Engineer: The site on our target, a pentapeptide repeat-containing protein from Paludibaculum, includes the valine that ends the chain shown.

The target sequence is: MANPEHLYILQQGVPGWNNWRSRNPEDRPDFSGADLVGKDLSGADLSRGNFQGADLTGANLTGCDLRVANLTAARLPAAILIRANLGLADLIDADLRAANLTSACLNGANLRRADLSESTLFETDLSRARLIDTRLSKADLKRADLRGAVLV

The starting binder, a 64-residue minibinder, is: MPKKTFRLEFENGSSYEFTLTLDNFEELIKEIKEVLEENGYPEKLESVIEIIQTIKESLKEEEE

The two are predicted to dock like this:
Amino acid sequence: MANPEHLYILQQGVPGWNNWRSRNPEDRPDFSGADLVGKDLSGADLSRGNFQGADLTGANLTGCDLRVANLTAARLPAAILIRANLGLADLIDADLRAANLTSACLNGANLRRADLSESTLFETDLSRARLIDTRLSKADLKRADLRGAVLV
Amino acid sequence: MPKKTFRLEFENGSSYEFTLTLDNFEELIKEIKEVLEENGYPEKLESVIEIIQTIKESLKEEEE
């Protein structure tokens, strides 16, 4: 269950959220199971956050820091993740259908069983990503970096 | 010449690196099939081919 204080602070806006993060560096954001559908979270520091099972359908996550975030089973269809940093994030079973990951960093991310069908992965860093049982039907991988990515 | 590299890794620690070019798709698939069979995962072939086909389509568009 999401931390209600974290939700309240985030709902007041990204600048206030980022201020709180800077003053509380040891606290881990907890948005597990949260309803964040369509929210504009662009530029938020969401690193190490728990988004397990969260609904981020259509959310704007442009430029977010999601390094080492737990996005297991998160719903992100049609989310905008342009230039987001998802390095080392856990995306097992995540729904990323039609997400826009243009220029995002997924270096070392775990995408096992994630669904990236119809996503935009233009210029995306997928180096060392784990793409085991990952769905990529109709994804745009132009100029994506797949060096060291694992498919089985 | 445009290319993409990727890996197959198995629970026993075996790891195989592959390079896809616009010229080698059929030979690459044949090699991957053998590796999957040798490591006990012949059922993974269809899903791996689907990923590689998507990569190939994107490589073709980069050439253009």

How do they meet?

Analyst: The binder's first strand forms backbone hydrogen bonds with the target's Ala149, Leu151 and that valine, Val152, while its second helix lies along target residues Asp133 to Leu146. Residues numbered above 64 always belong to the target. All structures and binding effects here are computed, not measured. Each mutant is built on and compared with the reference, the best design so far.

Engineer: Binder Leu8 touches target Leu151 and Val152, and Phe10 touches Val152. If I introduce p.Leu8Lys and p.Phe10Leu, does binding go down?

Analyst: Yes, predicted binding drops sharply, and no reliable complex emerges. A charge beside those nonpolar side chains is a plausible cause, but the replacements can't be separated here.

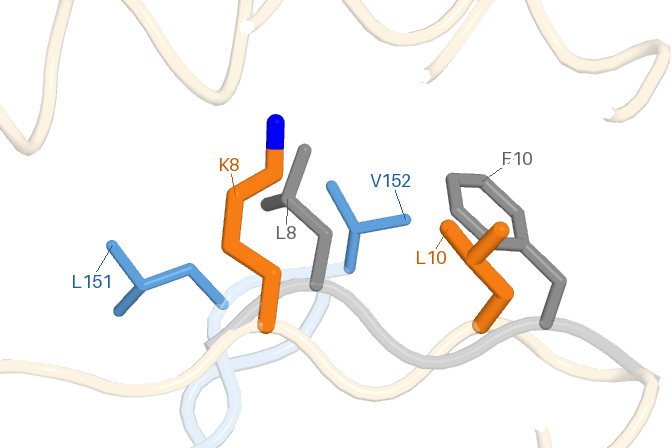
Binder replacements p.Leu8Lys and p.Phe10Leu near target Leu151 and Val152, with old side chains gray, new ones orange and target residues blue. Throughout, dashed lines are the polar contacts of just the one model drawn; a bond that most other predictions lack is treated as absent in the text.

Engineer: Ser58 hydrogen-bonds to the backbone of target Leu141 and contacts Lys142. Is the binder improved by p.Ser58Thr together with p.Phe10Leu?

Analyst: It appears not; predicted binding worsens greatly, with no trustworthy placement. Threonine's extra methyl may crowd the backbone, or leucine may fill the phenylalanine's space poorly.

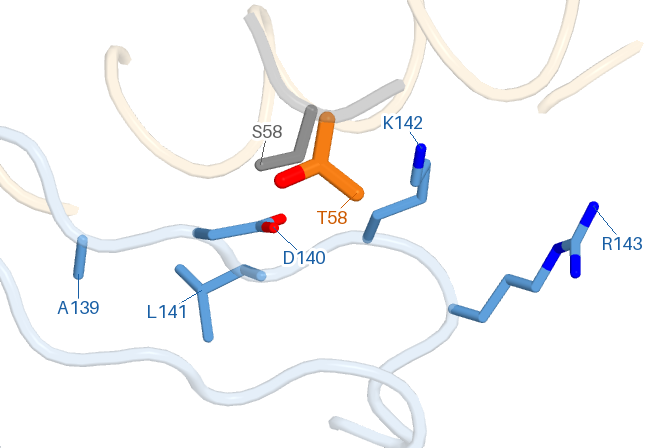
p.Ser58Thr beside target Ala139 through Arg143.

Engineer: Phe6, like Leu8, rests against target Leu151. I'm worried p.Phe6Tyr with p.Leu8Met might wreck binding. Should I be?

Analyst: Yes, binding is predicted to be far worse, and the binder finds no convincing position. Both replacements are conservative, so this patch may be sensitive to an added hydroxyl or a change of shape.

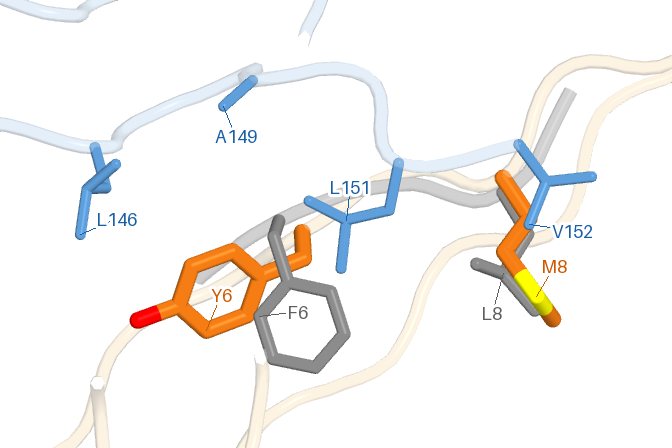
p.Phe6Tyr and p.Leu8Met with target Leu146, Ala149, Leu151 and Val152.

Engineer: Glu50 only grazes target Ser137, and Ile55 contacts Leu146. Does p.Glu50Asp with p.Ile55Met improve binding, or is it a liability?

Analyst: It improves predicted binding, so this mutant becomes the reference. Asp50 has no lasting target contact, Met55 reaches Leu151 as well as Leu146, and binder Lys4 gains a hydrogen bond to the Leu141 backbone. Flexible methionine may fit between the leucines better, though neither replacement is tested alone.

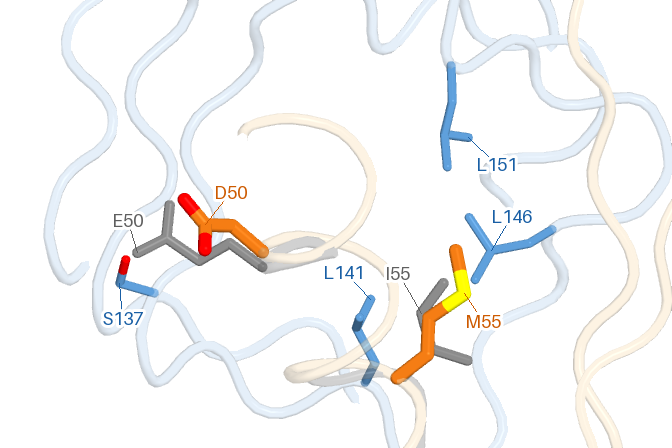
p.Ile55Met and p.Glu50Asp with target Ser137, Leu141, Leu146 and Leu151.

Engineer: Back to Leu8, against target Leu151 and Val152. How does p.Leu8Asp compare with the reference in affinity?

Analyst: It falls far short in the prediction. Asp8 still touches Val152 but loses Leu151. A short carboxylate probably covers less nonpolar surface and is costly to shield from water.

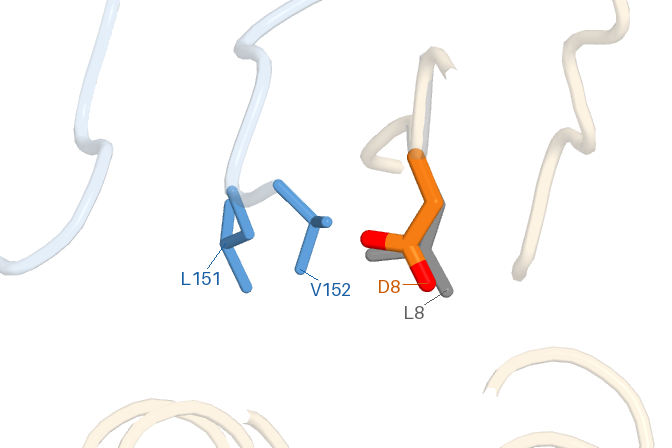
p.Leu8Asp next to target Leu151 and Val152.

Engineer: Lys4 hydrogen-bonds to the backbone of target Leu141 and Ala144 and lies against Leu141 and Leu146. Leu36 touches Val152. Are p.Lys4Trp and p.Leu36Ala tolerated together without loss of affinity?

Analyst: No, much of the predicted affinity is lost. Trp4 keeps the leucine contacts but not the hydrogen bonds, and Ala36 loses Val152. Binder Val48 and Ile52 move onto Leu151, Val48 also reaching Val152, while Met55 leaves Leu151. The missing bonds or a cavity left by alanine could be responsible.

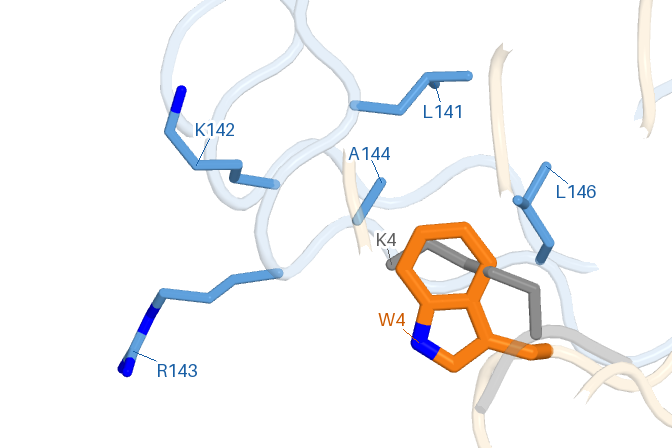
p.Lys4Trp beside target Leu141 through Ala144 and Leu146.

Engineer: Thr54 hydrogen-bonds to the backbone of target Leu136 and contacts Ala139 and Leu141. If I introduce p.Thr54Val, plus p.Phe6Glu at the Leu151 contact, does binding go down?

Analyst: Yes, it is predicted to drop steeply, leaving no dependable complex. Valine lacks threonine's hydroxyl, and glutamate brings charge to a nonpolar patch; either could matter.

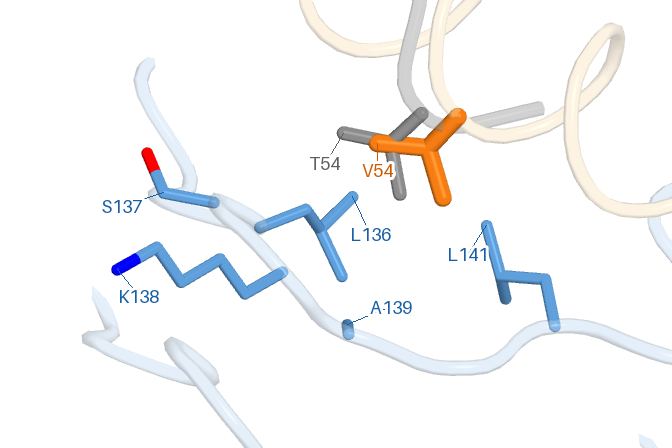
p.Thr54Val with target Leu136 through Ala139 and Leu141.

Engineer: Take Lys4 by itself, with its bonds to the target backbone. Is the binder improved by p.Lys4Val?

Analyst: It appears not; computed binding is much worse. Val4 retains only Leu146. Binder Thr54 also stops nestling against Leu136, and Glu62 loses Lys142. Lysine seems to offer both a long nonpolar stem and an amine that reaches backbone carbonyls, a combination neither valine nor tryptophan supplies.

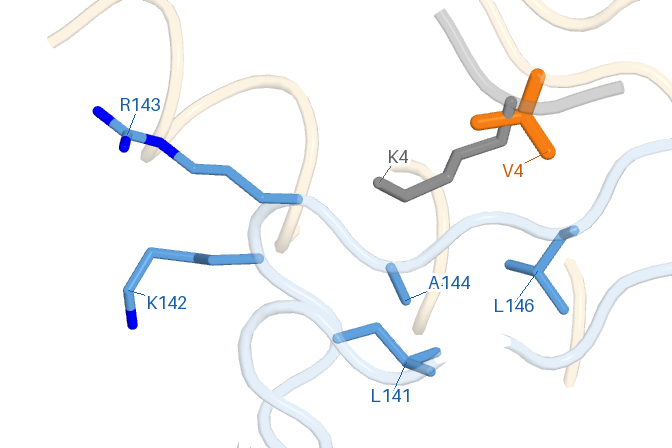
p.Lys4Val near target Leu141 through Ala144 and Leu146.

Engineer: Lys44 forms a salt bridge with target Asp133 but sits near the likewise positive Arg112. Met55 contacts Leu146 and Leu151. Should I worry about p.Lys44Phe with p.Met55Ser?

Analyst: Yes, binding is predicted to worsen severely, with no credible docked arrangement. Any relief from repulsion is presumably outweighed by losing the salt bridge, the methionine's nonpolar bulk, or both.

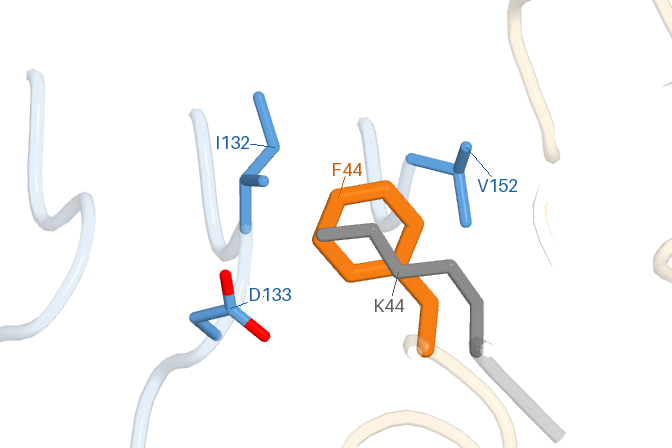
p.Lys44Phe with target Ile132, Asp133 and Val152.

Engineer: Glu62 lies against target Lys142 and Arg143 and hydrogen-bonds to the Arg143 backbone. Does p.Glu62Ile, combined with p.Lys4Val at the neighbouring backbone contacts, help or is it a liability?

Analyst: It's a large predicted liability, and the binder's placement becomes uncertain. Isoleucine can't form a side-chain hydrogen bond, but p.Lys4Val is already damaging alone, so this says little about position 62.

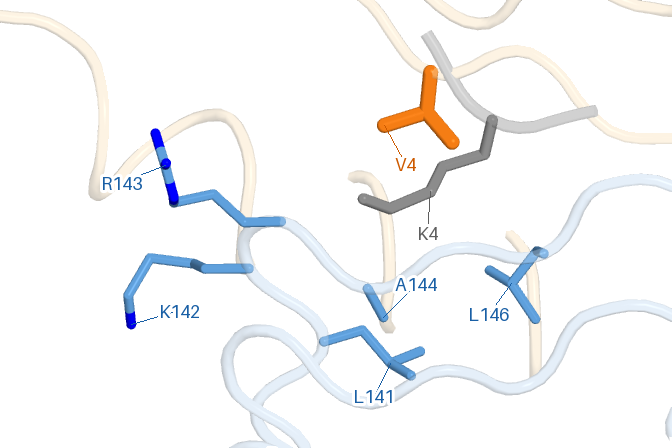
p.Lys4Val and the target's Leu141, Lys142, Arg143, Ala144 and Leu146.

Engineer: How does p.Phe6Arg, replacing the ring against target Leu151, compare with the reference?

Analyst: Its predicted affinity falls far short, and no reliable complex forms. This isolates position 6, which probably needs a nonpolar side chain. The mutants carrying tyrosine or glutamate there fit that reading.

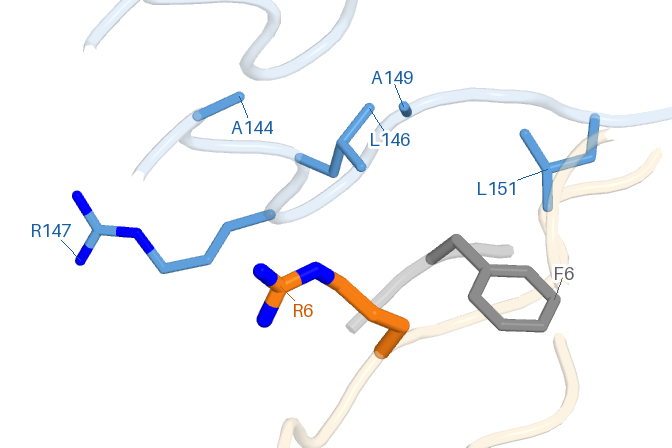
p.Phe6Arg among target Ala144, Leu146, Arg147, Ala149 and Leu151.

Engineer: Phe10 touches target Val152, and Glu62 reaches the Arg143 backbone. Are p.Phe10Glu and p.Glu62Asp tolerated together?

Analyst: No, predicted affinity falls heavily, without a convincing bound position. Glutamate puts charge against a valine, and the shorter aspartate may not reach Arg143. Their shares are unknown.

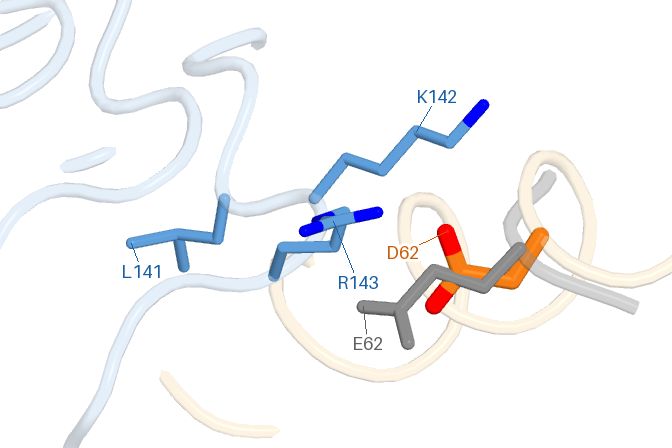
p.Glu62Asp beside target Leu141, Lys142 and Arg143.

Engineer: Leu36, in the binder's first helix, touches target Val152. If I introduce p.Leu36Ile alone, does binding go down?

Analyst: No, predicted binding goes up, and this becomes the reference. Ile36 itself has no steady target contact, but binder Tyr41 and Lys44 now meet Val152, and Val48 meets Leu151. The benefit looks indirect: isoleucine may let its neighbours settle around the target's end while keeping bulk that alanine lacks.

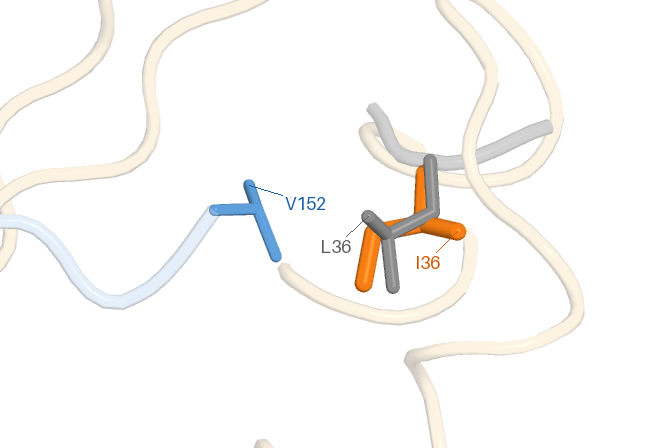
p.Leu36Ile near target Val152.

Engineer: Ile51 contacts target Leu136 and Leu151. Is the binder improved by p.Ile51Met, with p.Phe10Val at the Val152 contact?

Analyst: It appears not; predicted binding worsens, though less drastically than in the earlier losses. Met51 keeps both leucines, Val10 loses Val152, and Lys4 loses its bond to Ala144. Valine's shorter reach is a likely cause, but methionine isn't cleared.

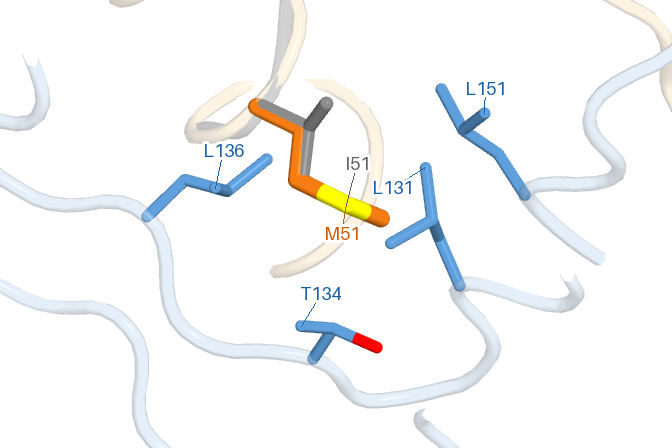
p.Ile51Met with target Leu131, Thr134, Leu136 and Leu151.

Engineer: Ser47 just brushes target Asp133 and Thr134, while Ser58 bonds to the Leu141 backbone. I'm worried about p.Ser47Asn with p.Ser58Asn. Should I be?

Analyst: Yes, binding is predicted to be much worse. Asn47 bonds to the Thr134 backbone, and Asn58 bonds to those of Ala139 and Leu141 and touches Asp140 and Lys142. Yet Lys4 loses its bond to Leu141, and Thr54 loses both its bond to Leu136 and its Ala139 contact. The new bonds may come at the cost of displacing neighbours.

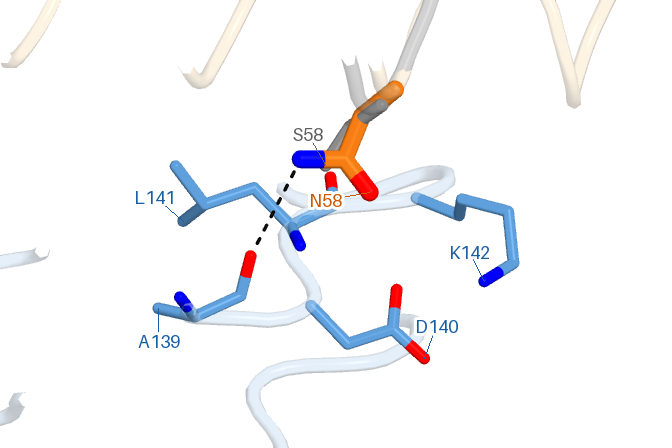
p.Ser58Asn against target Ala139, Asp140, Leu141 and Lys142.

Engineer: Met1 has no steady target contact. Does p.Met1Ser, with p.Ser47Asn at that light contact with Asp133 and Thr134, improve binding, or is it a liability?

Analyst: It improves predicted binding, and both replacements enter the reference. Ser1 stays clear of the target, while Asn47 again bonds to the Thr134 backbone. The longer amide probably explains the gain, although Ser1 may contribute. This also points to p.Ser58Asn as the previous mutant's problem.

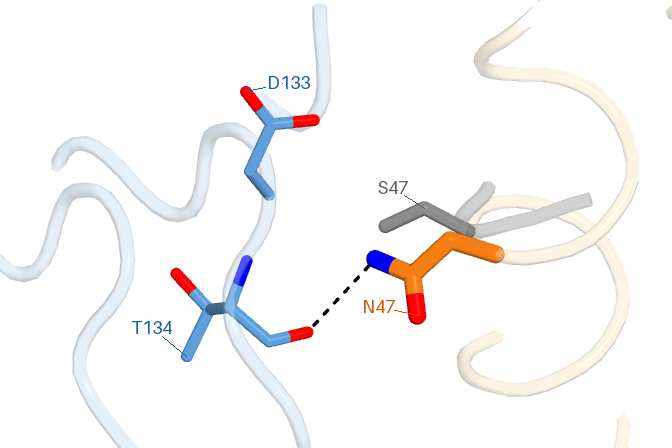
p.Ser47Asn beside target Asp133 and Thr134.

Engineer: Leu8 still touches target Leu151 and Val152. How does p.Leu8Lys alone compare with the reference?

Analyst: It is predicted to fall far short, with no trustworthy complex. Lysine and aspartate each do harm alone, so position 8 seems to reject either charge.

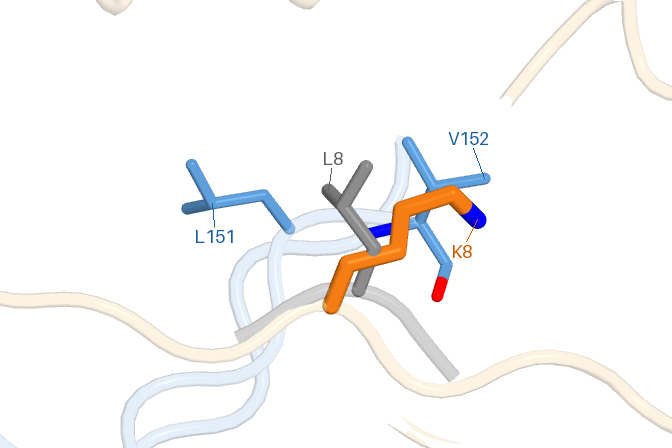
p.Leu8Lys next to target Leu151 and Val152.

Engineer: Lys44 pairs with target Asp133, sits near Arg112 and touches Val152. Ile51 contacts Leu136 and Leu151. Are p.Lys44Tyr and p.Ile51Trp tolerated together?

Analyst: No, the predicted loss of affinity is large. Tyr44 hydrogen-bonds to Arg112 and contacts Ile132, Asp133 and Val152, but the salt bridge is gone. Trp51 keeps both leucines, adds Leu131 and Leu141, and bonds to the Thr134 backbone. Meanwhile Lys4 loses Leu146, Arg7 loses Val150, and Thr54 trades its bond to Leu136 for simple contact. The bulky rings may push the interface out of alignment.

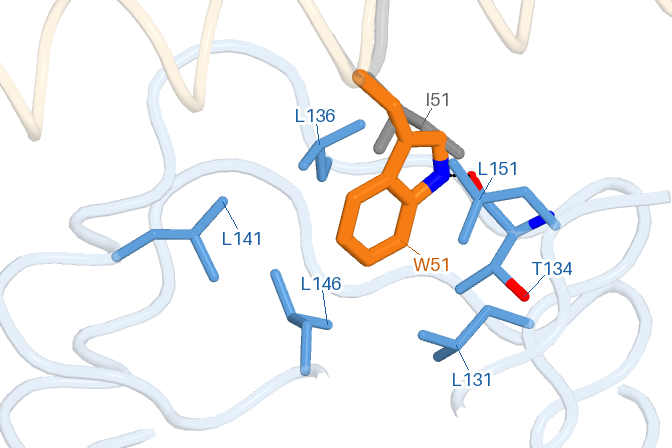
p.Ile51Trp among target Leu131, Thr134, Leu136, Leu141, Leu146 and Leu151.

Engineer: Which design is best overall?

Analyst: The one carrying p.Met1Ser, p.Leu36Ile, p.Ser47Asn, p.Glu50Asp and p.Ile55Met. It is predicted to bind far better than the start, with a confidently modelled interface.

Its sequence is: SPKKTFRLEFENGSSYEFTLTLDNFEELIKEIKEVIEENGYPEKLENVIDIIQTMKESLKEEEE

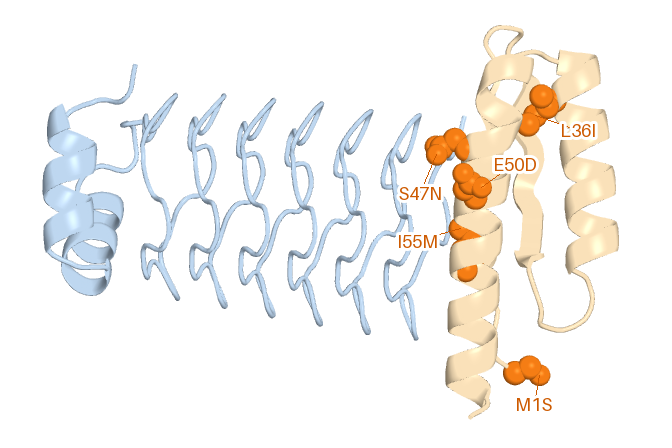
The final complex, with the target pale blue, the binder pale orange and side chains that differ from the start as orange spheres.

Engineer: So what does this target want from a binder?

Analyst: The predictions favor a strand whose backbone, at Thr5, Arg7 and Glu9, pairs with the target's last residues, with Glu9 also forming a salt bridge to Arg130. Nonpolar Phe6, Leu8 and Phe10 cover target Leu151 and Val152, helped by Tyr41, Val48 and Ile51. Met55 covers Leu146, and isoleucine at 36 seems to assist indirectly.

They also favor polar groups that reach the target's backbone: long Lys4 and small Ser58 at Leu141, Asn47 at Thr134, Thr54 at Leu136 and Glu62 at Arg143. Lys44 and Glu61 complement the charges of Asp133 and Lys142.

The clearest things to avoid are charged replacements at 6 or 8 and a short nonpolar residue at 4. Paired replacements suggest, less firmly, not shrinking Phe10, enlarging Ser58 or putting rings at 44 and 51. Extra contacts are not favored when existing bonds are lost to make them.